# A nanobody against a bacterial DUF4258 domain-containing protein

A tyrosine stands on a β-strand of the target, a bacterial DUF4258 domain-containing protein, offering a broad aromatic face and a polar hydroxyl. Aliphatic side chains occupy other strand positions, while the loops carry both acidic and basic residues.

Target sequence: MLEPPGLRFIRAHVRAKRYRLTTHATTVRLERSITIPALERALLTGEIIERYPHDRPYPSCLVFGWLASGDPLHVVCSRGNIEPALRIVTLYEPEDALWGSDYKTRKVRK

Starting nanobody: QVQLVESGGGLVQAGDSLRLSCAASGRTSSVLGMGWFRQALGKEREFVAVINGYDGSTYYTDSVKGRFTISRDNAKNTVYLQMNSLKPEDTAVYYCARADGPPFYKLLDPNYYDYWGQGTQVTVSS

Backbone model:
Amino acid sequence: MLEPPGLRFIRAHVRAKRYRLTTHATTVRLERSITIPALERALLTGEIIERYPHDRPYPSCLVFGWLASGDPLHVVCSRGNIEPALRIVTLYEPEDALWGSDYKTRKVRK
Amino acid sequence: QVQLVESGGGLVQAGDSLRLSCAASGRTSSVLGMGWFRQALGKEREFVAVINGYDGSTYYTDSVKGRFTISRDNAKNTVYLQMNSLKPEDTAVYYCARADGPPFYKLLDPNYYDYWGQGTQVTVSS
């Protein structure tokens, strides 16, 4: 049984270049003009703010980090059973409508 | 700002087909899932179909399995619901909904969804 990727696992795989982006994550990265070094820096210096052990197809987590611009970035990472085991599922800038000013706390109100 | 606009509803006879469309505006990078919910007069809003935004997997409520198909056109930022073999009990207002970010396992719960369309009426006469 796989567990959500931990921060140590994520950082080791990012440093080793042993990860891949899903097709969706690649599309989003290019649309937002986020370079691979920028994505990697956010992962290497960020923190896990939520864990999803029941997520499908694989357990996943949400990493919060920063772009060089000072903008916040959320990155969804999963841990699969086929190498490279670290997958970048999607990334996005957290919306103020959905996330608090710390970019870590979900707003309850709609 | 995210906006969802449904179209394609109408009045049809039992056995007919309809295709609903949901065009989304705004940022798409955070979308984890999009789905269709429906609310019949005097009833609670219920899950119909959802598509996972990052792996394309789909889930359906039992009463529509084999008849309804959800699909997504990422280039057009549009989600479709193909409804075949319609029955009077499918009569409802159909809502498109979008959930941003994880997790996927909550996509069947309407309280998880962050954005909702205005709804489109589907009426199936016998």
């Amino acid at each position: 049984m796989l567990e959500p990727p931990g921060l140590r696992f994520i950082r080791a795989h990012v440093r080793a270049k042993r990860y891949r982006l899903t097709t969706h994550a690649t599309t989003v990265r290019l649309e937002r003009s986020i370079t691979i070094p920028a994505l990697e820096r956010a992962l290497l210096t960020g923190e896990i703010i939520e864990r999803y052990p029941h997520d499908r197809p694989y357990p996943s987590c949400l990493v919060f980090g920063w772009l060089a611009s000072g903008d916040p970035l959320h990155v969804v990472c999963s841990r699969g059973n086929i190498e490279p085991a670290l997958r970048i599922v999607t990334l996005y800038e957290p919306e103020d409508a959905l996330w608090g000013s710390d970019y870590k706390t979900r707003k309850v109100r709609k | 700002q995210v906006q969802l606009v449904e179209s394609g509803g109408g009045l049809v006879q039992a056995g007919d087909s309809l295709r609903l469309s949901c065009a989304a505006s705004g940022r798409t990078s955070s979308v984890l899932g999009m789905g269709w919910f429906r609310q019949a007069l005097g009833k609670e809003r219920e899950f119909v179909a959802v598509i996972n935004g990052y792996d394309g997997s789909t889930y359906y409520t039992d009463s529509v399995k084999g008849r309804f198909t959800i699909s997504r056109d990422n280039a057009k930022n549009t989600v479709y619901l193909q409804m075949n073999s319609l029955k009077p009990e499918d009569t409802a207002v159909y809502y498109c909904a979008r959930a941003d970010g994880p997790p996927f396992y909550k996509l069947l719960d309407p309280n998880y969804y962050d954005y909702w369309g205005q709804g489109t009426q589907v009426t199936v006469s016998s």

Numbering runs sequentially along each chain rather than following an antibody scheme. All structures and changes in binding described here come from computation, with nothing measured.

Each variant carries one nanobody mutation and is compared with the incumbent, the best design so far. The first incumbent is the starting nanobody, which has no reliably modelled position on the target.

## 1. N111D

N111D, in CDR3, leaves predicted affinity essentially unchanged. Aspartate keeps the shape of asparagine and adds a negative charge, but neither design docks convincingly, so no partner can be assigned to that charge. The incumbent stays.

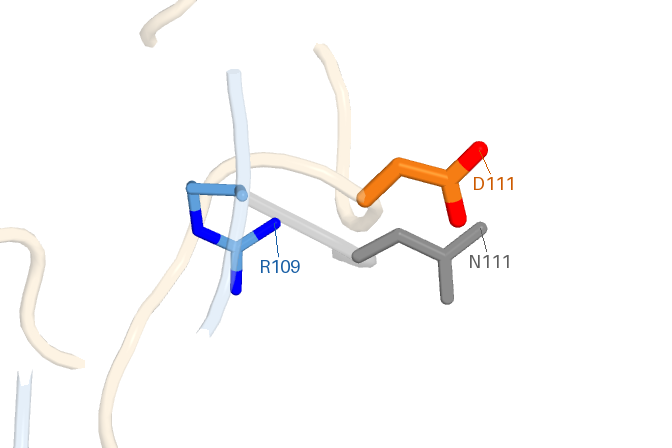
N111D near target R109, with the old side chain gray, the new one orange and the target's residues blue. Here and below, any dashes link polar atoms that lie close in one sampled model; a bond that most other predictions lack is treated as absent in the text.

## 2. F104K

With F104K, also in CDR3, predicted affinity falls. A flexible cation replaces a hydrophobic ring. Placement is uncertain before and after, so a preference for nonpolar character here is only a guess. F104 is retained.

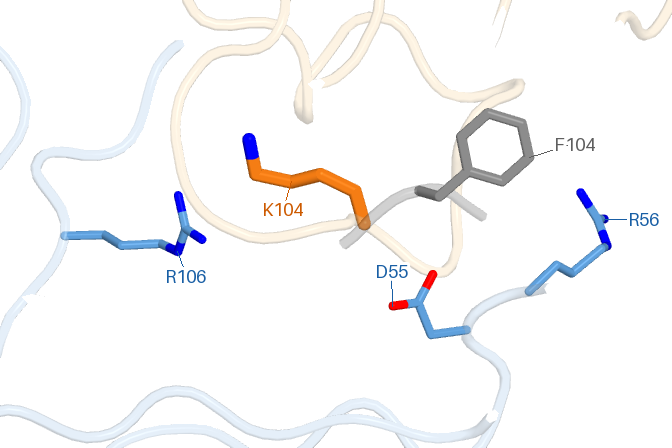
F104K with target D55, R56 and R106.

## 3. Y115F

Y115F, at the end of CDR3, ranks about level with the incumbent and is not adopted. It removes only the hydroxyl, which appears to matter little while the binding mode remains unresolved.

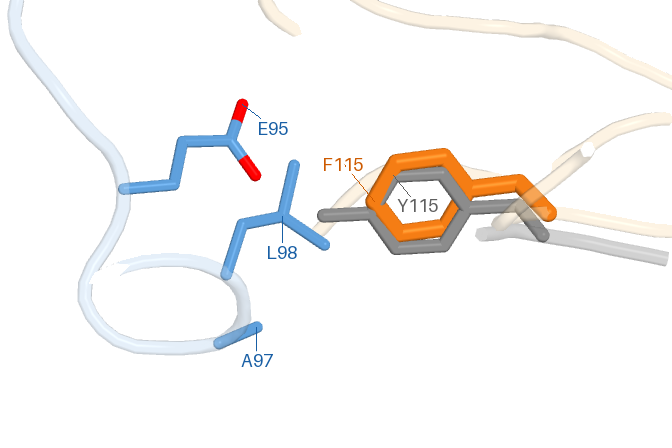
Y115F beside target E95, A97 and L98.

## 4. P102I

The CDR3 mutation P102I underperforms in silico. Neither model gives trustworthy contacts. Proline restricts the backbone as isoleucine cannot, so the loop may lose a useful constraint. The proline stays.

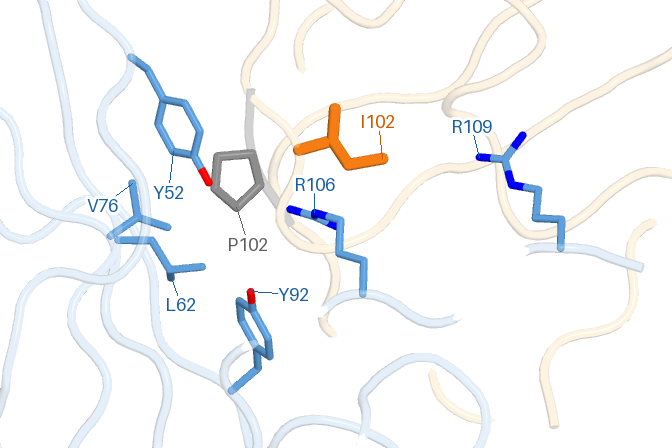
P102I among target Y52, L62, V76 and Y92.

## 5. V31I

The predicted effect of V31I, in CDR1, is neutral. One extra methylene on a β-branched side chain leaves the docking as uncertain as before, and the valine is kept.

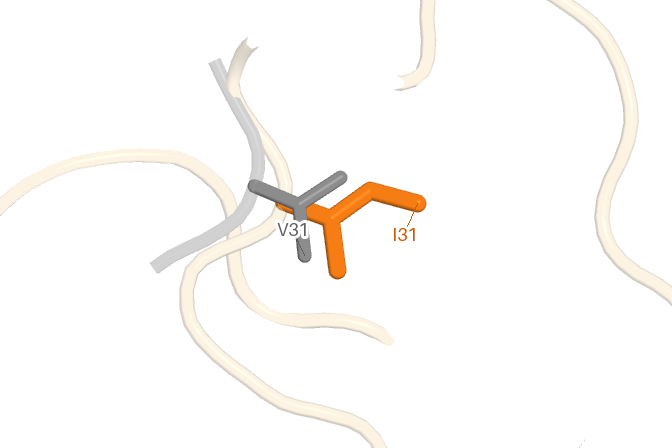
V31I, with no target residue close enough to be drawn.

## 6. F104Y

F104Y ranks lower than the incumbent. The CDR3 ring gains a hydroxyl, and the complex remains poorly defined. Tyrosine and lysine both add polarity and reach, either of which may be unwelcome here. The mutation is discarded.

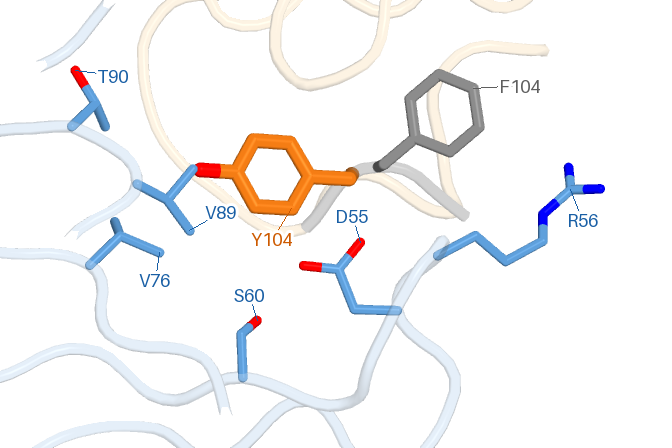
F104Y with target D55, R56, V76, V89 and T90.

## 7. D55I

Predicted binding is about the same with D55I, in CDR2. The nanobody's aspartate has no dependable placement, and the isoleucine only grazes target P57. So marginal a contact probably buries too little surface to reward a hydrophobic side chain. The incumbent holds.

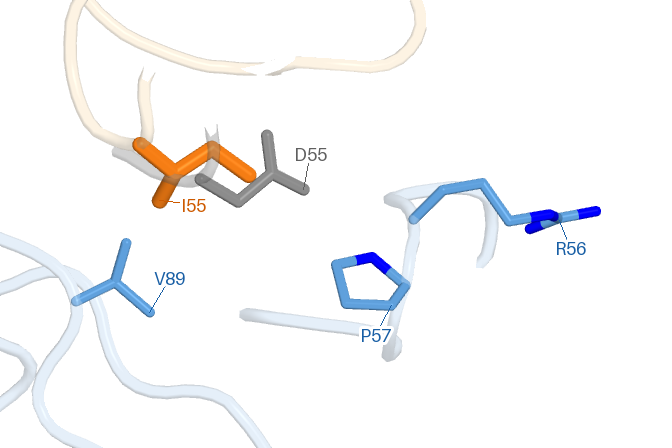
The nanobody's D55I near target R56, P57 and V89.

## 8. Y105L

For Y105L, in CDR3, the predicted effect is negative. A flat ring gives way to a branched aliphatic group. With both designs unsettled on the target, contacts cannot explain the loss, and Y105 remains.

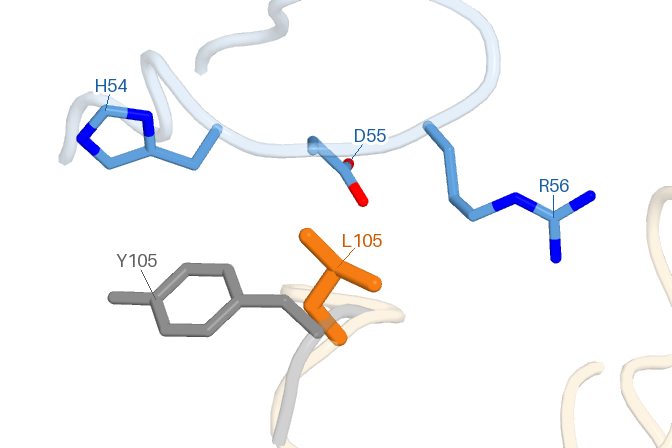
Y105L beside target H54, D55 and R56.

## 9. P103I

Predicted binding is weaker with P103I, which replaces the second of two adjacent CDR3 prolines. There is again no reliable docking to inspect, but the matching result at position 102 suggests that the pair helps shape the loop. Both prolines stay.

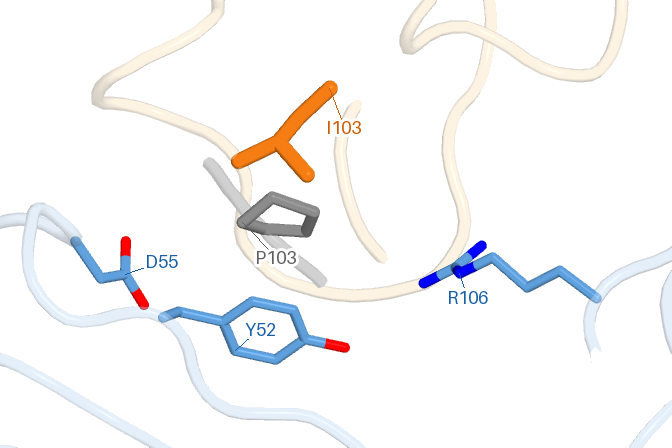
P103I with target Y52, D55 and R106.

## 10. Y105H

Y105H performs on a par with the incumbent in silico and is not carried forward. Histidine is tolerated at this CDR3 position where leucine is not, perhaps because it preserves a planar ring with polar atoms. The models are too uncertain to show what that ring meets.

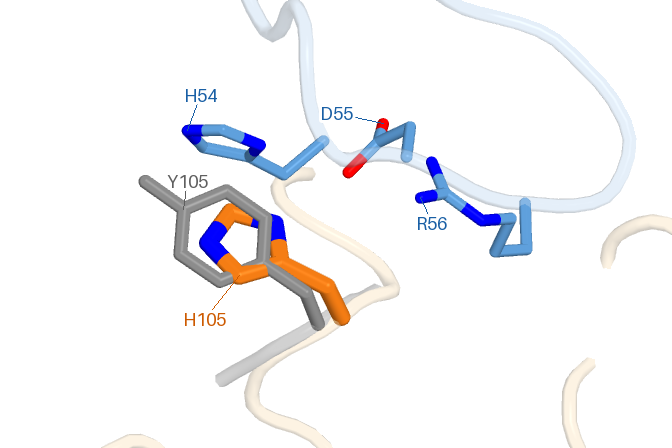
Y105H beside target H54, D55 and R56.

## 11. F104L

With F104L, predicted affinity rises. The phenylalanine has no well-defined place on the target, whereas the leucine variant docks with a backbone hydrogen bond between position 104 and target D55.

A backbone bond does not itself require leucine, so the side chain probably acts indirectly. Smaller than phenylalanine, and without the polar ends of lysine and tyrosine, it may let CDR3 settle against the target's loop. This variant becomes the incumbent.

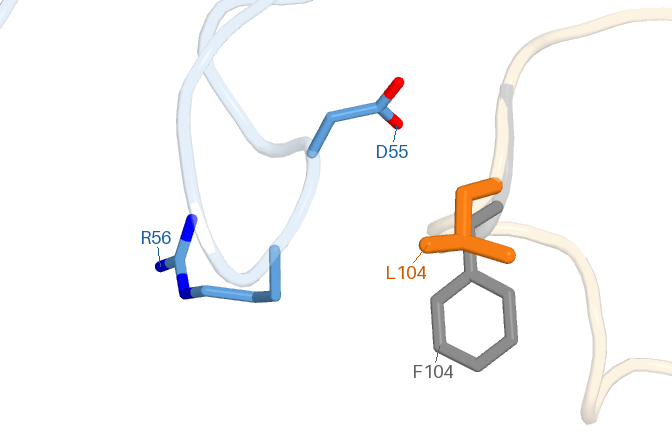
F104L next to target D55 and R56.

## 12. R27Y

R27Y, in CDR1, ranks far lower. In the incumbent, the nanobody's R27 lies against target E95 and forms a salt bridge with it. With tyrosine, the complex no longer has a credible arrangement.

A neutral ring cannot pair with a carboxylate as guanidinium does, so the lost charge pair is a likely cause, although the change in shape may contribute. R27 is retained.

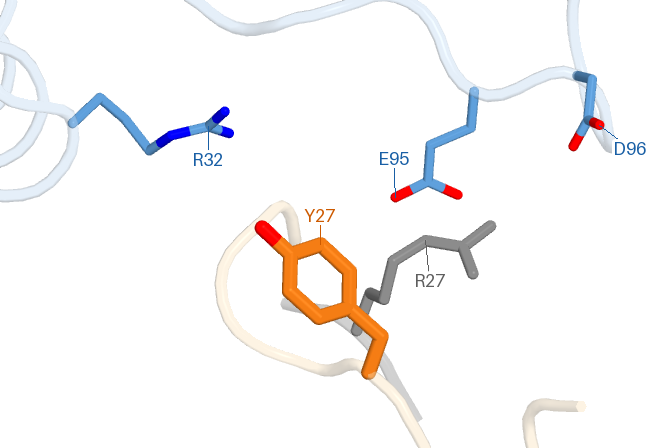
R27Y laid onto the earlier design's pose, with target R32, E95 and D96.

## 13. P102Y

Predicted affinity falls steeply with P102Y. The incumbent's CDR3 proline nestles among target Y52, L62, V76 and Y92, and its backbone hydrogen-bonds to target R106. The tyrosine variant has no dependable binding mode.

Proline's compact, nonpolar ring suits such an aromatic and aliphatic hollow. Tyrosine is probably too large, and, like isoleucine, it gives up the backbone constraint. The mutation is rejected.

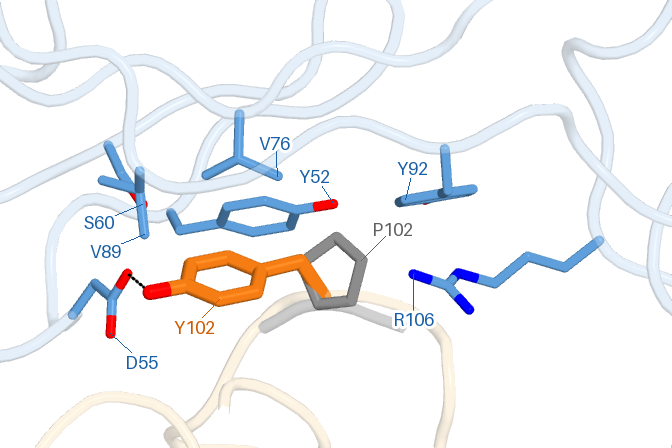
P102Y amid target Y52, V76, Y92 and R106.

## 14. G53Y

G53Y, in CDR2, outperforms the incumbent in silico. Glycine and tyrosine alike only brush target H24, but the nanobody shifts on the target. Its V31 gains a backbone hydrogen bond to target H24, its L32 packs against target T90, and its N52 hydrogen-bonds to the backbone of target R56. A salt bridge between nanobody D114 and target R109 is lost.

The ring's own contact does not explain the gain. More plausibly, replacing a flexible glycine with a bulky residue reseats CDR1 and CDR2. G53Y joins F104L in the incumbent.

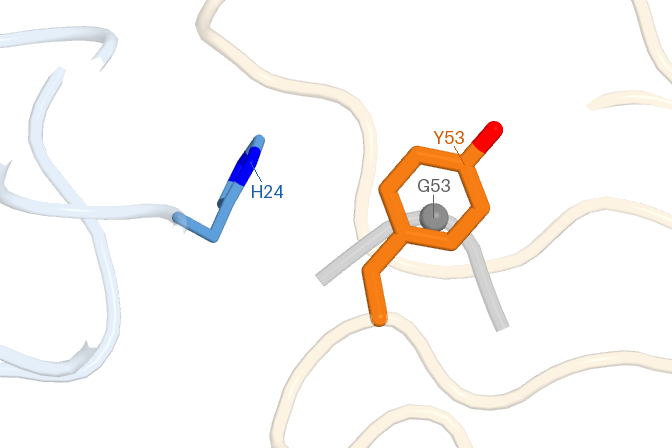
G53Y near target H24.

## 15. L32S

Predicted binding is stronger with L32S, in CDR1. The leucine rests on target T90, while the serine makes no lasting contact with the target. In CDR2, Y54 leaves target P57 and packs against target H24 and T90, and Y53 gains a backbone hydrogen bond to target H24. The hydrogen bonds from nanobody V31 to target H24 and from nanobody N52 to target R56 disappear.

The smaller residue seems to make room for Y54, whose broad ring may cover this patch better than leucine does. L32S is carried into the new incumbent.

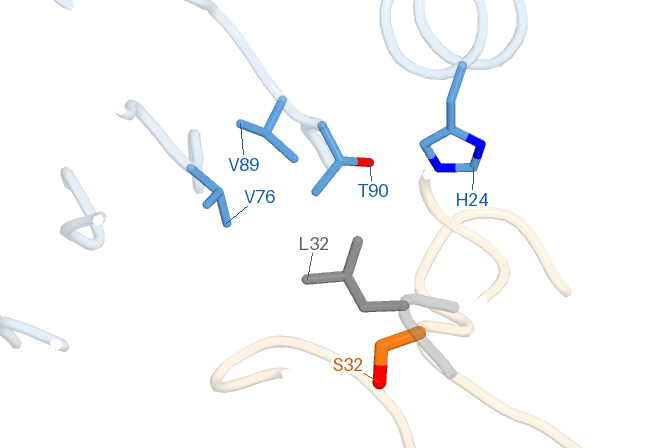
L32S with target H24, V76, V89 and T90.

## 16. Y112D

The predicted effect of Y112D, in CDR3, is strongly negative. The tyrosine packs against target K110, which the aspartate scarcely reaches. Nanobody K106 also loses its hydrogen bond to the backbone of target K110, and new packing between nanobody Y105 and target R56 does not compensate.

An acid might seem a natural partner for lysine, but no salt bridge appears. Lysine also has a long hydrocarbon stem, which a ring can cover and a short carboxylate cannot. That packing may hold the end of the target chain in place. Y112 stays.

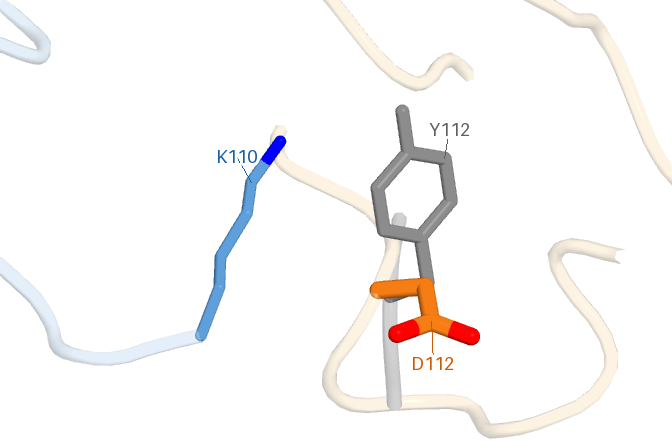
Y112D beside target K110.

## The resulting design

The best design overall carries F104L, G53Y and L32S. It ranks far higher than the starting nanobody in silico, and its interface is modelled with confidence.

Final sequence: QVQLVESGGGLVQAGDSLRLSCAASGRTSSVSGMGWFRQALGKEREFVAVINYYDGSTYYTDSVKGRFTISRDNAKNTVYLQMNSLKPEDTAVYYCARADGPPLYKLLDPNYYDYWGQGTQVTVSS

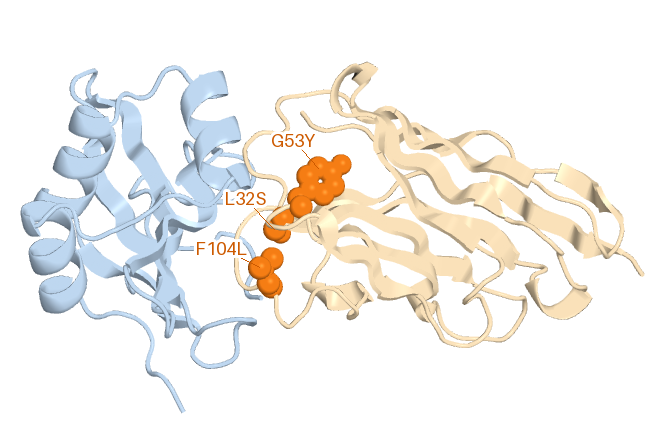
The whole final complex, with the target pale blue, the nanobody pale orange and side chains that differ from the start as orange spheres.

## What the target wants from a binder

The predictions favor a compact, constrained CDR3 tip, with P102 in the hollow formed by target Y52, L62, V76 and Y92, and P103 against target Y52. Nanobody positions 104 and 105 both make backbone hydrogen bonds to target D55. The first does best with a modest aliphatic side chain. The second, which also packs on target H54 and D55, appears to prefer a ring.

Target K110 gathers another set of contacts: packing from nanobody Y112, a salt bridge with D114, and backbone-mediated hydrogen bonds with D100 and K106. Nanobody D100, D114 and Y115 lie against target L98.

In CDR2, the models favor tyrosine at 53, alongside Y54 resting on target H24, V89 and T90, with a small residue at CDR1 position 32 apparently leaving room. Nanobody S29 and S30 meet target R32 and Y92, respectively. Arginine is preferred over tyrosine at 27, though its earlier salt bridge is absent from the final model, where it sits near the like-charged target R32. Nanobody D100 is similarly close to target E95, and whether relieving either pairing would help is untested.

The predictions argue against replacing either proline, placing long polar side chains at 104, using leucine at 105, or trading the ring at 112 for a short acid.